# A nanobody against a LytR/AlgR family response regulator

A tyrosine near the start of a helix is the landmark of this site, with serines, a histidine and arginines on one side and a largely hydrophobic patch on the other. It belongs to the target, a LytR/AlgR family response regulator transcription factor from Alteromonadales.

Target sequence: MREVELKTITLKGDNKNDEINAAPHHILFIKSSDNYCEITIQEGASTSRKLLRVSLSGLLKQLPEKTIILRCHRSYAVNLQNIQHYSGNAGGLQLSLHTIDIKIPVSRSYVKVIKDALSLIPKSC

Starting nanobody: QVQLQESGGGLVQAGGSLRLSCAASGSVDSIDPMGWYRQAPGKQREFVAISIGYLLIYAGSVKGRFTISRDNAKNTVYLQMNSLEPEDTAVYYCNVIVDDDEYWGQGTQVTVSA

In silico complex, binder last:
């Protein structure tokens, strides 16, 4: 499988000076809380978390077209290329990531869409 | 706070084509995913096609015949239906999710005669 070329983009918050730089394919998942997003990013063997005052929808609009980071819950979006496996049923899923020991919830509204999207993503070896 | 308006349904003979449209209105930052489901008489509503992020996903029964597309500036999703068969007869529903809230259109009838 060919990896997407690394390039950093600037993600902007609602405030004039609120911005971060990230390579979109290194983003593992995004958790929203109140009026900000916490963006968890893979940096080599470790991860970092960056905060941005912006809605989850507002943040997702800024991502490039080839980015497969999708909302899966009112408060979460996940990079589908990092999913190891999932468990659950039509009422909700828990997604496991390859590189970090955390479960990402998929709410009932997104179960079908996320399952179908995962079936289209090439699996890594 | 999202209203959906479907259009484009009707009666067509087998082998024909129709294009459905679903325009979303209301105060929303973004709408994603957007898609189409259908319900034939006496059957459960079934998935047809959906657009989510960069991905287009189709039910196996329509793949190759139906094409989903979006116009994000108009918050509108389309379903181009080619090579229609009588088995495609159903009410077609637009579906969107905004911030984990699901919205459905009122449906548009598609009837394919032999």
């Amino acid at each position: 499988m060919r990896e997407v070329e690394l390039k950093t983009i600037t993600l902007k918050g609602d405030n004039k000076n609120d911005e971060i730089n990230a390579a979109p394919h290194h983003i593992l998942f995004i958790k929203s809380s109140d009026n900000y997003c916490e963006i968890t990013i893979q940096e080599g063997a470790s991860t970092s978390r960056k905060l941005l005052r912006v809605s989850l929808s507002g943040l997702l609009k800024q991502l490039p077209e080839k980015t497969i980071i999708l909302r899966c819950h009112r408060s979460y979006a996940v990079n589908l290329q990092n999913i190891q496996h999932y468990s659950g049923n039509a009422g909700g899923l828990q997604l496991s990531l390859h590189t970090i020991d955390i479960k990402i919830p998929v709410s009932r509204s997104y179960v079908k869409v996320i399952k179908d999207a995962l079936s289209l993503i090439p699996k890594s070896c | 706070q999202v209203q959906l308006q479907e259009s484009g349904g009707g009666l067509v003979q087998a082998g024909g084509s129709l294009r459905l449209s679903c325009a979303a209105s209301g105060s929303v930052d973004s709408i994603d995913p957007m898609g189409w489901y259908r319900q034939a008489p006496g059957k459960q509503r079934e998935f047809v096609a959906i657009s989510i992020g960069y991905l287009l996903i189709y039910a196996g029964s329509v793949k190759g015949r139906f094409t989903i597309s979006r116009d994000n500036a108009k918050n509108t999703v389309y379903l181009q239906m080619n090579s229609l068969e009588p088995e495609d007869t159903a009410v077609y529903y637009c579906n969107v999710i905004v911030d984990d809230d699901e919205y459905w259109g009122q449906g548009t009838q598609v009837t394919v005669s032999a």

All structures and binding outcomes here come from computer prediction, not measurement. Residues are numbered sequentially along each chain, without an antibody numbering scheme. Mutations are always in the binder, and each variant is built on, and compared with, the best design so far.

## The CDR3 tip and its neighboring loops

Q: What do p.Ser30Thr in CDR1 and p.Asp100Gln in CDR3 do together?

A: They bring a large predicted loss, and the binder cannot be placed reliably. Originally, Ser30 rests against target Lys61. Asp100 nestles against target His73, Arg74 and Tyr110, hydrogen bonding to Ser107, Ser109 and the Arg74 backbone, while its own backbone bonds to Ser109 and Tyr110. Disturbing this network is the likelier cause, though the mutations are not separated.

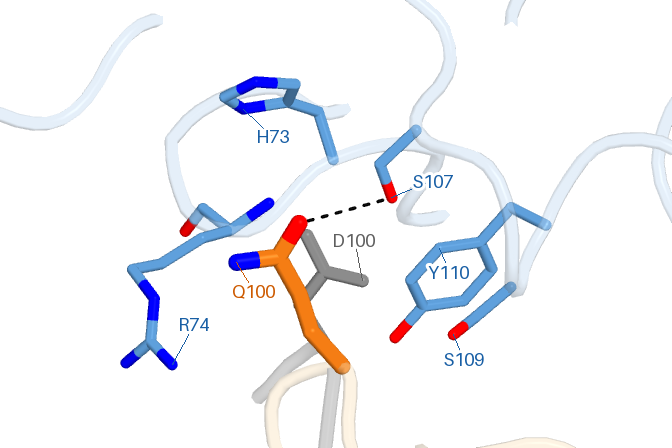
The p.Asp100Gln mutation, old side chain gray and new orange, with target His73, Arg74, Ser107, Ser109 and Tyr110 in blue. Here and below, any dashes link polar atoms that lie close in one sampled model; the discussion ignores those that don't recur across predictions.

Q: How does p.Asp100Met fare alone?

A: It is predicted to bind far worse, with no dependable pose. Methionine is longer, uncharged and a poor hydrogen bond acceptor, so it probably cannot satisfy the target's serines and backbone as aspartate does.

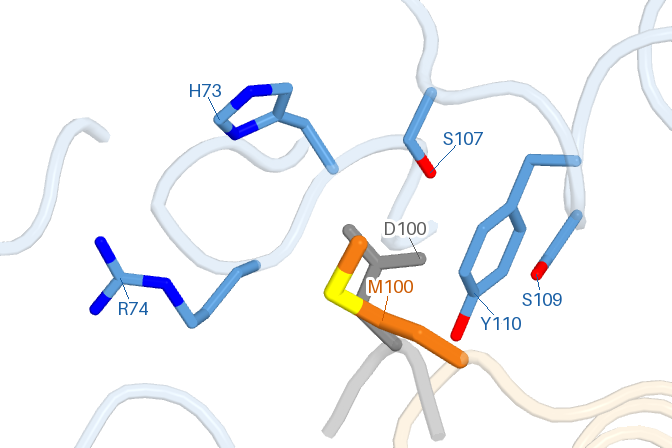
The p.Asp100Met mutation beside target His73, Arg74, Ser107, Ser109 and Tyr110.

Q: What is the effect of p.Gly53Asp in CDR2?

A: The predicted effect is strongly negative, and the binding mode becomes uncertain. Gly53 only grazes target Leu70. A carboxylate may be unwelcome beside that leucine, or the loop may need glycine's backbone freedom.

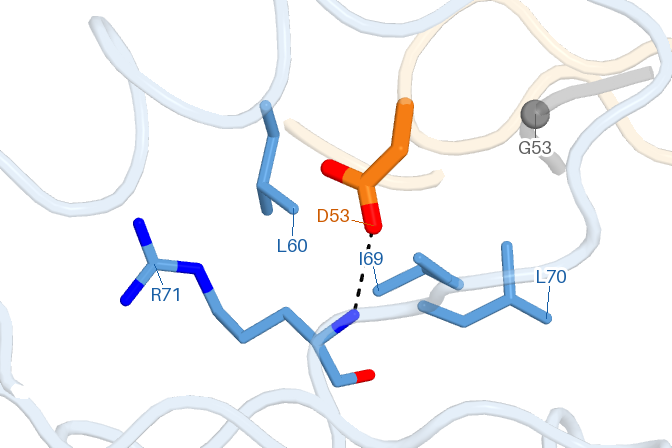
The p.Gly53Asp mutation near target Leu60, Ile69, Leu70 and Arg71.

Q: What about p.Leu55Gly, further along CDR2?

A: This variant is expected to be a weaker binder. Leu55 lies against target Ala117 and Ile121, whereas glycine merely brushes Lys66 and Thr67. The binder shifts: its Ile31 reaches target Leu60 and Lys61 and its Tyr37 bonds to Asp116, but its Ser30, Pro33 and Ile57 lose their respective contacts with Lys61, Val113 and Asp116. The leucine seems to help seat CDR2.

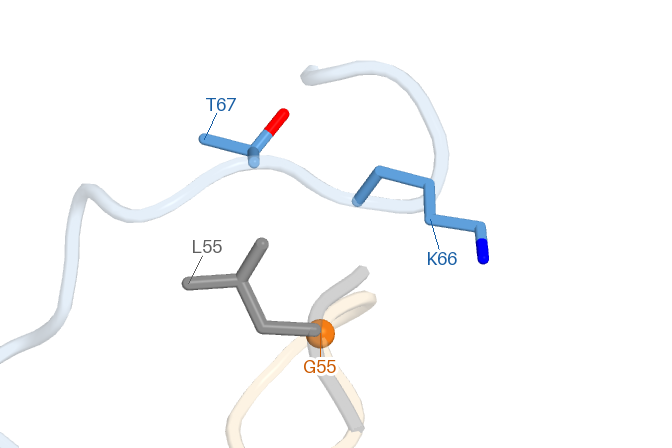
The p.Leu55Gly mutation by target Lys66 and Thr67, with the old binder laid onto the new pose.

Q: What happens when p.Ile57His in CDR2 accompanies p.Asp100Gln?

A: The pair is predicted to be very damaging, and no convincing complex forms. Binder Ile57 covers target Asp116, Ala117 and Leu120, a mostly nonpolar surface that may suit histidine poorly. Since Asp100 also changes, histidine's share is unknown.

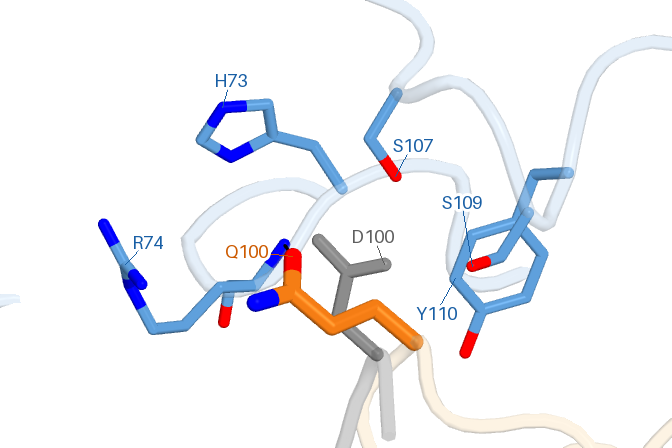
The p.Asp100Gln mutation among target His73, Arg74, Ser107, Ser109 and Tyr110.

Q: How does a small polar residue compare, in p.Asp100Ser?

A: It gives a predicted loss, with an uncertain pose. Serine can hydrogen bond, but probably lacks the reach and charge to replace aspartate between target Arg74, Ser107 and Ser109.

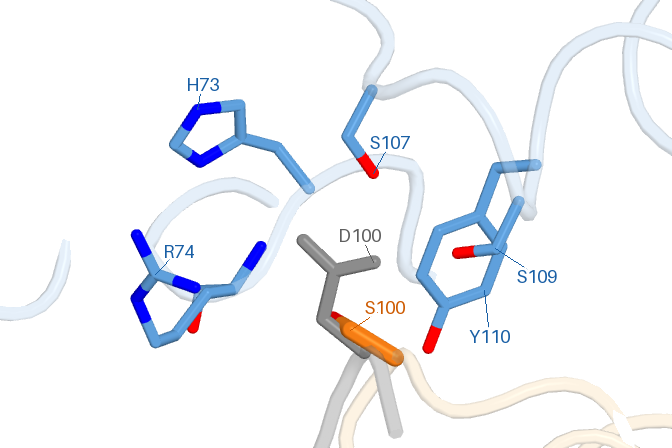
The p.Asp100Ser mutation with target His73, Arg74, Ser107, Ser109 and Tyr110.

Q: What comes of combining p.Gly53Tyr and p.Asp100Tyr?

A: The variant is predicted to bind worse. Binder Tyr53 meets target Lys61, and Tyr100 leans on Arg71 and Arg74, keeping only the backbone bond to Ser109 from aspartate's network. The pose moves, bringing framework Tyr37 to target Asp116 and Phe47 to Asp116 and Leu120, while binder Ser30, Tyr54 and Leu55 lose contacts. The new packing apparently cannot repay the lost bonds.

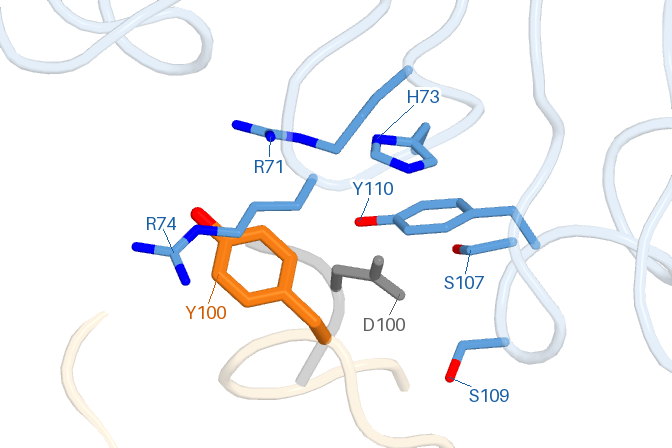
The p.Asp100Tyr mutation with target Arg71, His73, Arg74, Ser107, Ser109 and Tyr110.

## The acidic stretch of CDR3

Q: What does p.Asp99Asn do?

A: It gives a predicted gain and becomes the best design so far. Asp99 hydrogen bonds to target Ser57 and forms a salt bridge with Arg71. Asn99 hydrogen bonds to both, and its backbone now bonds to target Arg74. Shedding a charge in this crowded acidic run may help the loop settle.

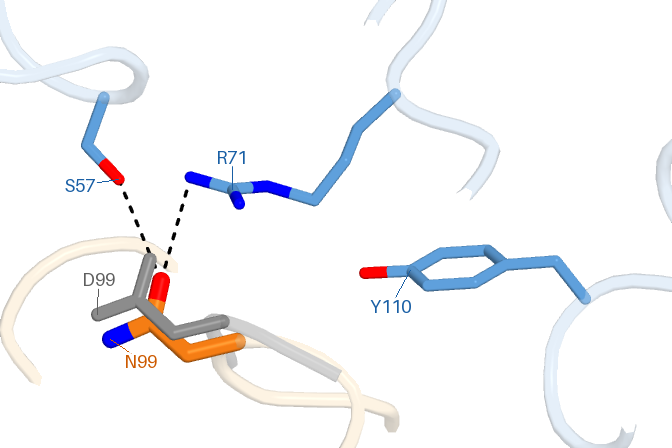
The p.Asp99Asn mutation beside target Ser57, Arg71 and Tyr110.

Q: With Asn99 in place, how does p.Asp100Trp fare?

A: It is expected to be a much weaker binder, without a trustworthy pose. The indole is probably too bulky for the space by target His73, Arg74 and Tyr110, and cannot accept aspartate's hydrogen bonds.

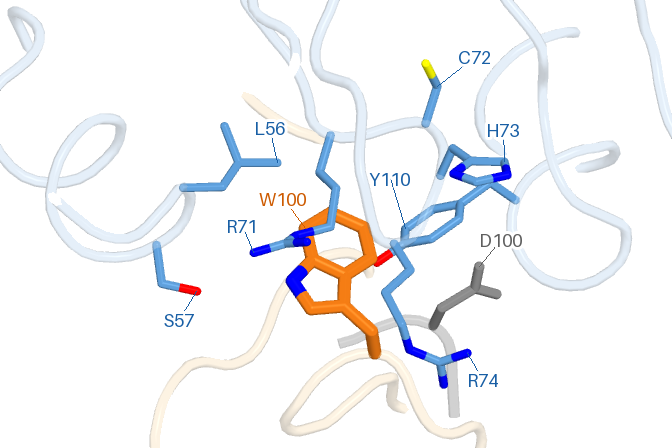
The p.Asp100Trp variant laid onto the earlier pose, near target Arg71, His73, Arg74 and Tyr110.

Q: And p.Asp100Tyr, with Gly53 unchanged?

A: The predicted loss is large, and the binder's position is unresolved. A ring with a distant hydroxyl presumably cannot stand in for a compact carboxylate at target Ser107 and Ser109. The earlier tyrosine pair lacked Asn99, so the comparison does not isolate Tyr53.

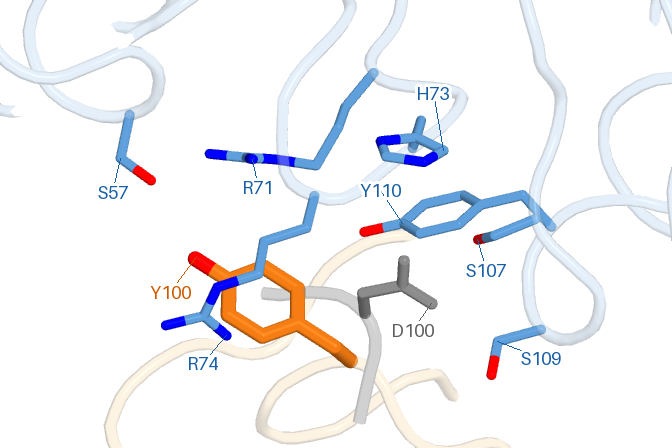
The p.Asp100Tyr mutation near target Arg71, His73, Arg74, Ser107, Ser109 and Tyr110.

Q: What follows from p.Asp101Tyr, one residue along?

A: It is predicted to be severely damaging, leaving no reliable pose. Binder Asp101 forms a salt bridge with target Arg74, which tyrosine cannot do. The lost pairing, the added bulk or both may be responsible.

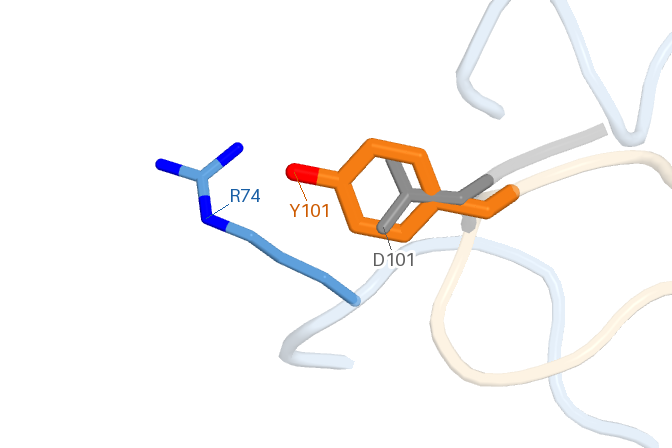
The p.Asp101Tyr mutation next to target Arg74.

## The rim and the hydrophobic patch

Q: What do p.Leu56Phe in CDR2 and p.Glu102Asp in CDR3 do?

A: Their predicted effect is strongly negative, and the complex becomes uncertain. Leu56 only skims target Leu120, as Glu102 does Ser109. Such faint contacts do not explain the result.

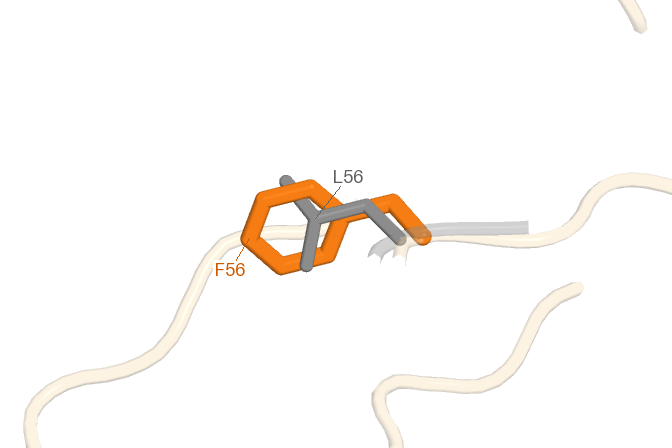
The p.Leu56Phe mutation, with no target residue close enough to be drawn.

Q: How does p.Asp29Tyr in CDR1 fare with p.Asn99Leu?

A: The pair is predicted to be tolerated, with essentially no change, and is not carried forward. Asp29 holds target Lys61 by a salt bridge and a backbone hydrogen bond; Tyr29 instead lies against Ser57 and Lys61. Leu99 gives up asparagine's hydrogen bonds for glancing contacts, and binder Asp101 loses its bridge to target Arg74. Tyrosine's packing may offset these losses, or the bonds may be individually dispensable.

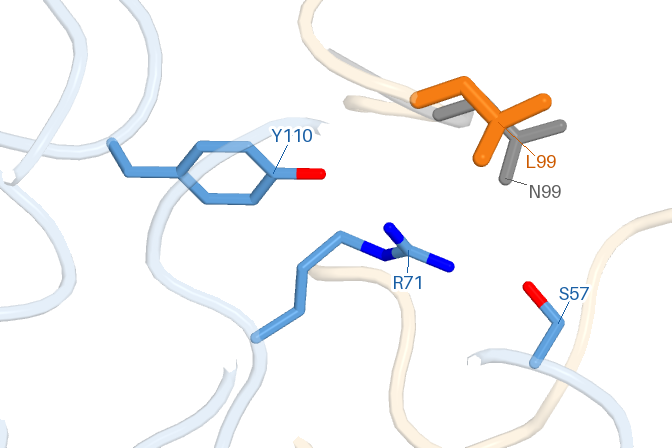
The p.Asn99Leu mutation beside target Ser57, Arg71 and Tyr110.

Q: What does p.Asp29Gln do alone?

A: It is predicted to bind worse. Gln29 loses aspartate's bonds to target Lys61 and finds no lasting partner, and binder Ile50 parts from target Val113. Position 29 seems to need some hold on the lysine, through charge or perhaps aromatic packing.

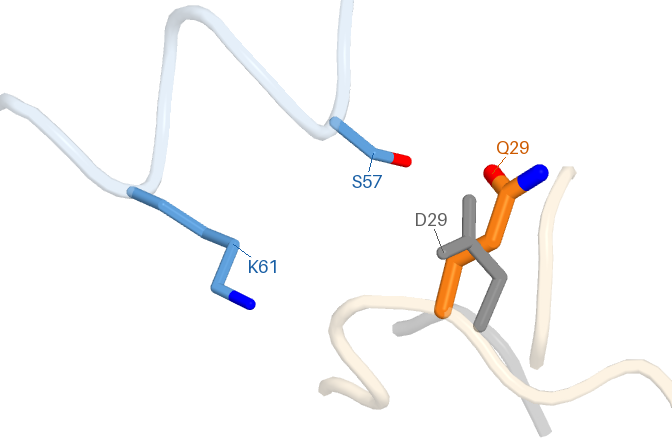
The p.Asp29Gln mutation near target Ser57 and Lys61.

Q: What is the result of p.Ile52Tyr with p.Ile57Met, both in CDR2?

A: They are predicted to be highly advantageous, and this becomes the best design so far. Tyr52 keeps isoleucine's contacts with target Leu70 and Val113, extends to Ile114 and Ala117, and hydrogen bonds to the Arg71 backbone. Met57 retains target Asp116 and Leu120 and adds Ala117. The ring plausibly fills hydrophobic space while its hydroxyl finds a partner, and flexible methionine may mold to the helix. Neither can be credited alone.

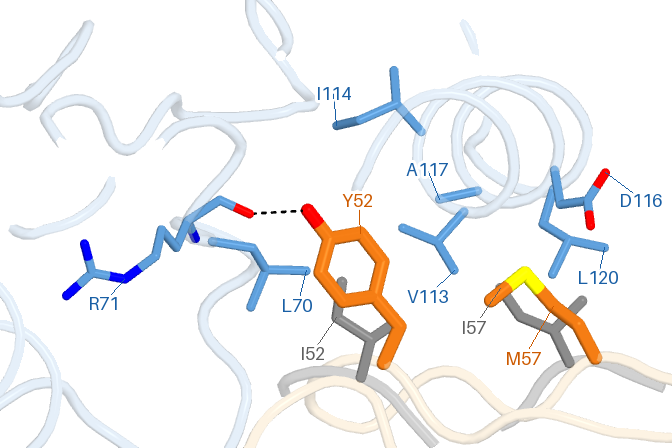
The p.Ile52Tyr and p.Ile57Met mutations against target Leu70, Arg71, Val113, Ile114, Asp116, Ala117 and Leu120.

## Loop contacts around the site

Q: With Tyr52 and Met57 carried forward, what do p.Ser30Pro and p.Asp100Glu do?

A: They produce a large predicted loss. Ser30 now sits against target Ser57, whereas Pro30 only brushes Lys61. Glu100 preserves much of aspartate's network but loses the side-chain bond to target Ser109 and the backbone bond to Tyr110. Binder Ile31 gains contacts, but Tyr52 leaves target Ala117 and Tyr54 leaves Lys66. Glutamate's extra length or proline's rigidity could be displacing the loops.

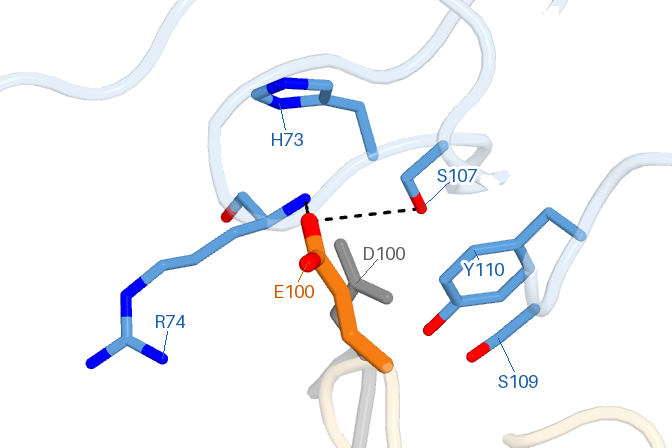
The p.Asp100Glu mutation with target His73, Arg74, Ser107, Ser109 and Tyr110.

Q: What about p.Tyr54Phe in CDR2 with p.Ile97Gly in CDR3?

A: This is expected to be a far weaker binder, with no well-defined pose. Tyr54 rests on target Lys66 and Ile68, and Ile97 on Ser109 and Tyr110. Phenylalanine removes only a hydroxyl, while glycine removes a whole side chain and loosens CDR3, making it the likelier but unproven cause.

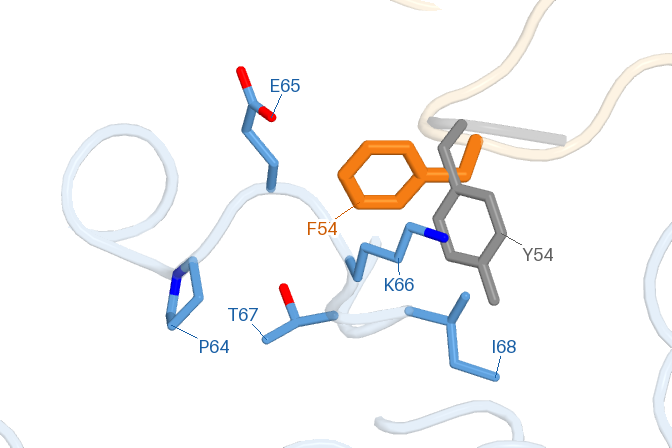
The p.Tyr54Phe variant laid onto the earlier pose, beside target Glu65, Lys66, Thr67 and Ile68.

Q: How does p.Ser30Gly fare?

A: The predicted effect is positive, making it the best design so far. Serine presses against target Ser57, which glycine hardly reaches, so contacts do not explain the gain. Glycine may let CDR1 take a more relaxed shape.

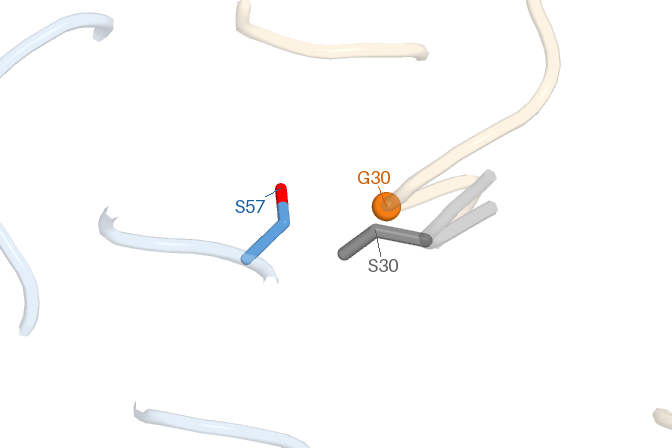
The p.Ser30Gly mutation next to target Ser57.

Q: What do p.Asp32Asn in CDR1 and p.Gly53Pro do together?

A: The variant is predicted to bind much worse. Asp32's faint contacts with target Leu70 and Tyr110 disappear, while Pro53 grazes Leu70 as glycine does. Despite new contacts from binder Ile31 and Asn99, its Pro33 loses target Tyr110 and Val113, and its Tyr52 loses Ile114. Proline may distort CDR2, though Asn32 could contribute.

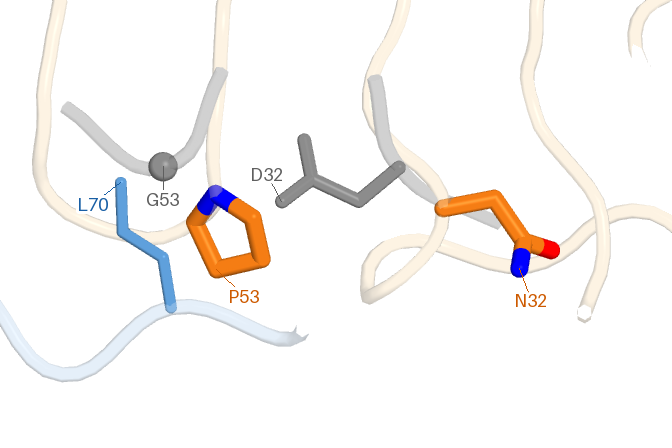
The p.Asp32Asn and p.Gly53Pro mutations near target Leu70.

## The whole interface

The best design overall carries p.Ser30Gly, p.Ile52Tyr, p.Ile57Met and p.Asp99Asn. It is predicted to bind far better than the starting nanobody, with a confidently modelled interface.

Final sequence: QVQLQESGGGLVQAGGSLRLSCAASGSVDGIDPMGWYRQAPGKQREFVAISYGYLLMYAGSVKGRFTISRDNAKNTVYLQMNSLEPEDTAVYYCNVIVNDDEYWGQGTQVTVSA

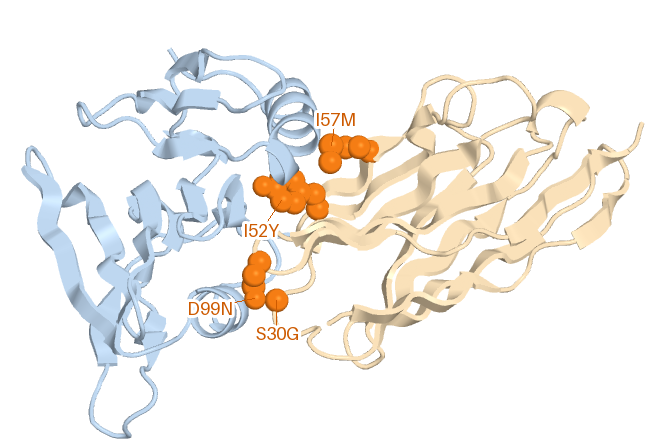
The final complex, target pale blue and binder pale orange, with side chains that differ from the start as orange spheres.

The predictions favor a compact carboxylate at binder position 100, among target His73, Arg74, Ser107, Ser109 and Tyr110. Every variant replacing this aspartate is predicted to bind worse. Beside it, they favor neutral Asn99 facing target Ser57 and Arg71, Asp101 facing Arg74, and probably hydrophobic Ile97 against Tyr110.

In CDR2, they favor generous nonpolar packing: Tyr52 and Met57 together, spanning target Leu70 and the helix from Val113 to Leu120, supported by Leu55 and with Tyr54 against the Lys66 loop. In CDR1, they favor glycine at position 30 and a residue at 29 that engages target Lys61, such as aspartate.

The predictions argue against replacing binder Asp100 or Gly53, putting tyrosine at 101 or glutamine at 29, and stripping the side chain from 55. Proline at 30 or 53 and glycine at 97 are also suspect, though each appears only alongside another mutation.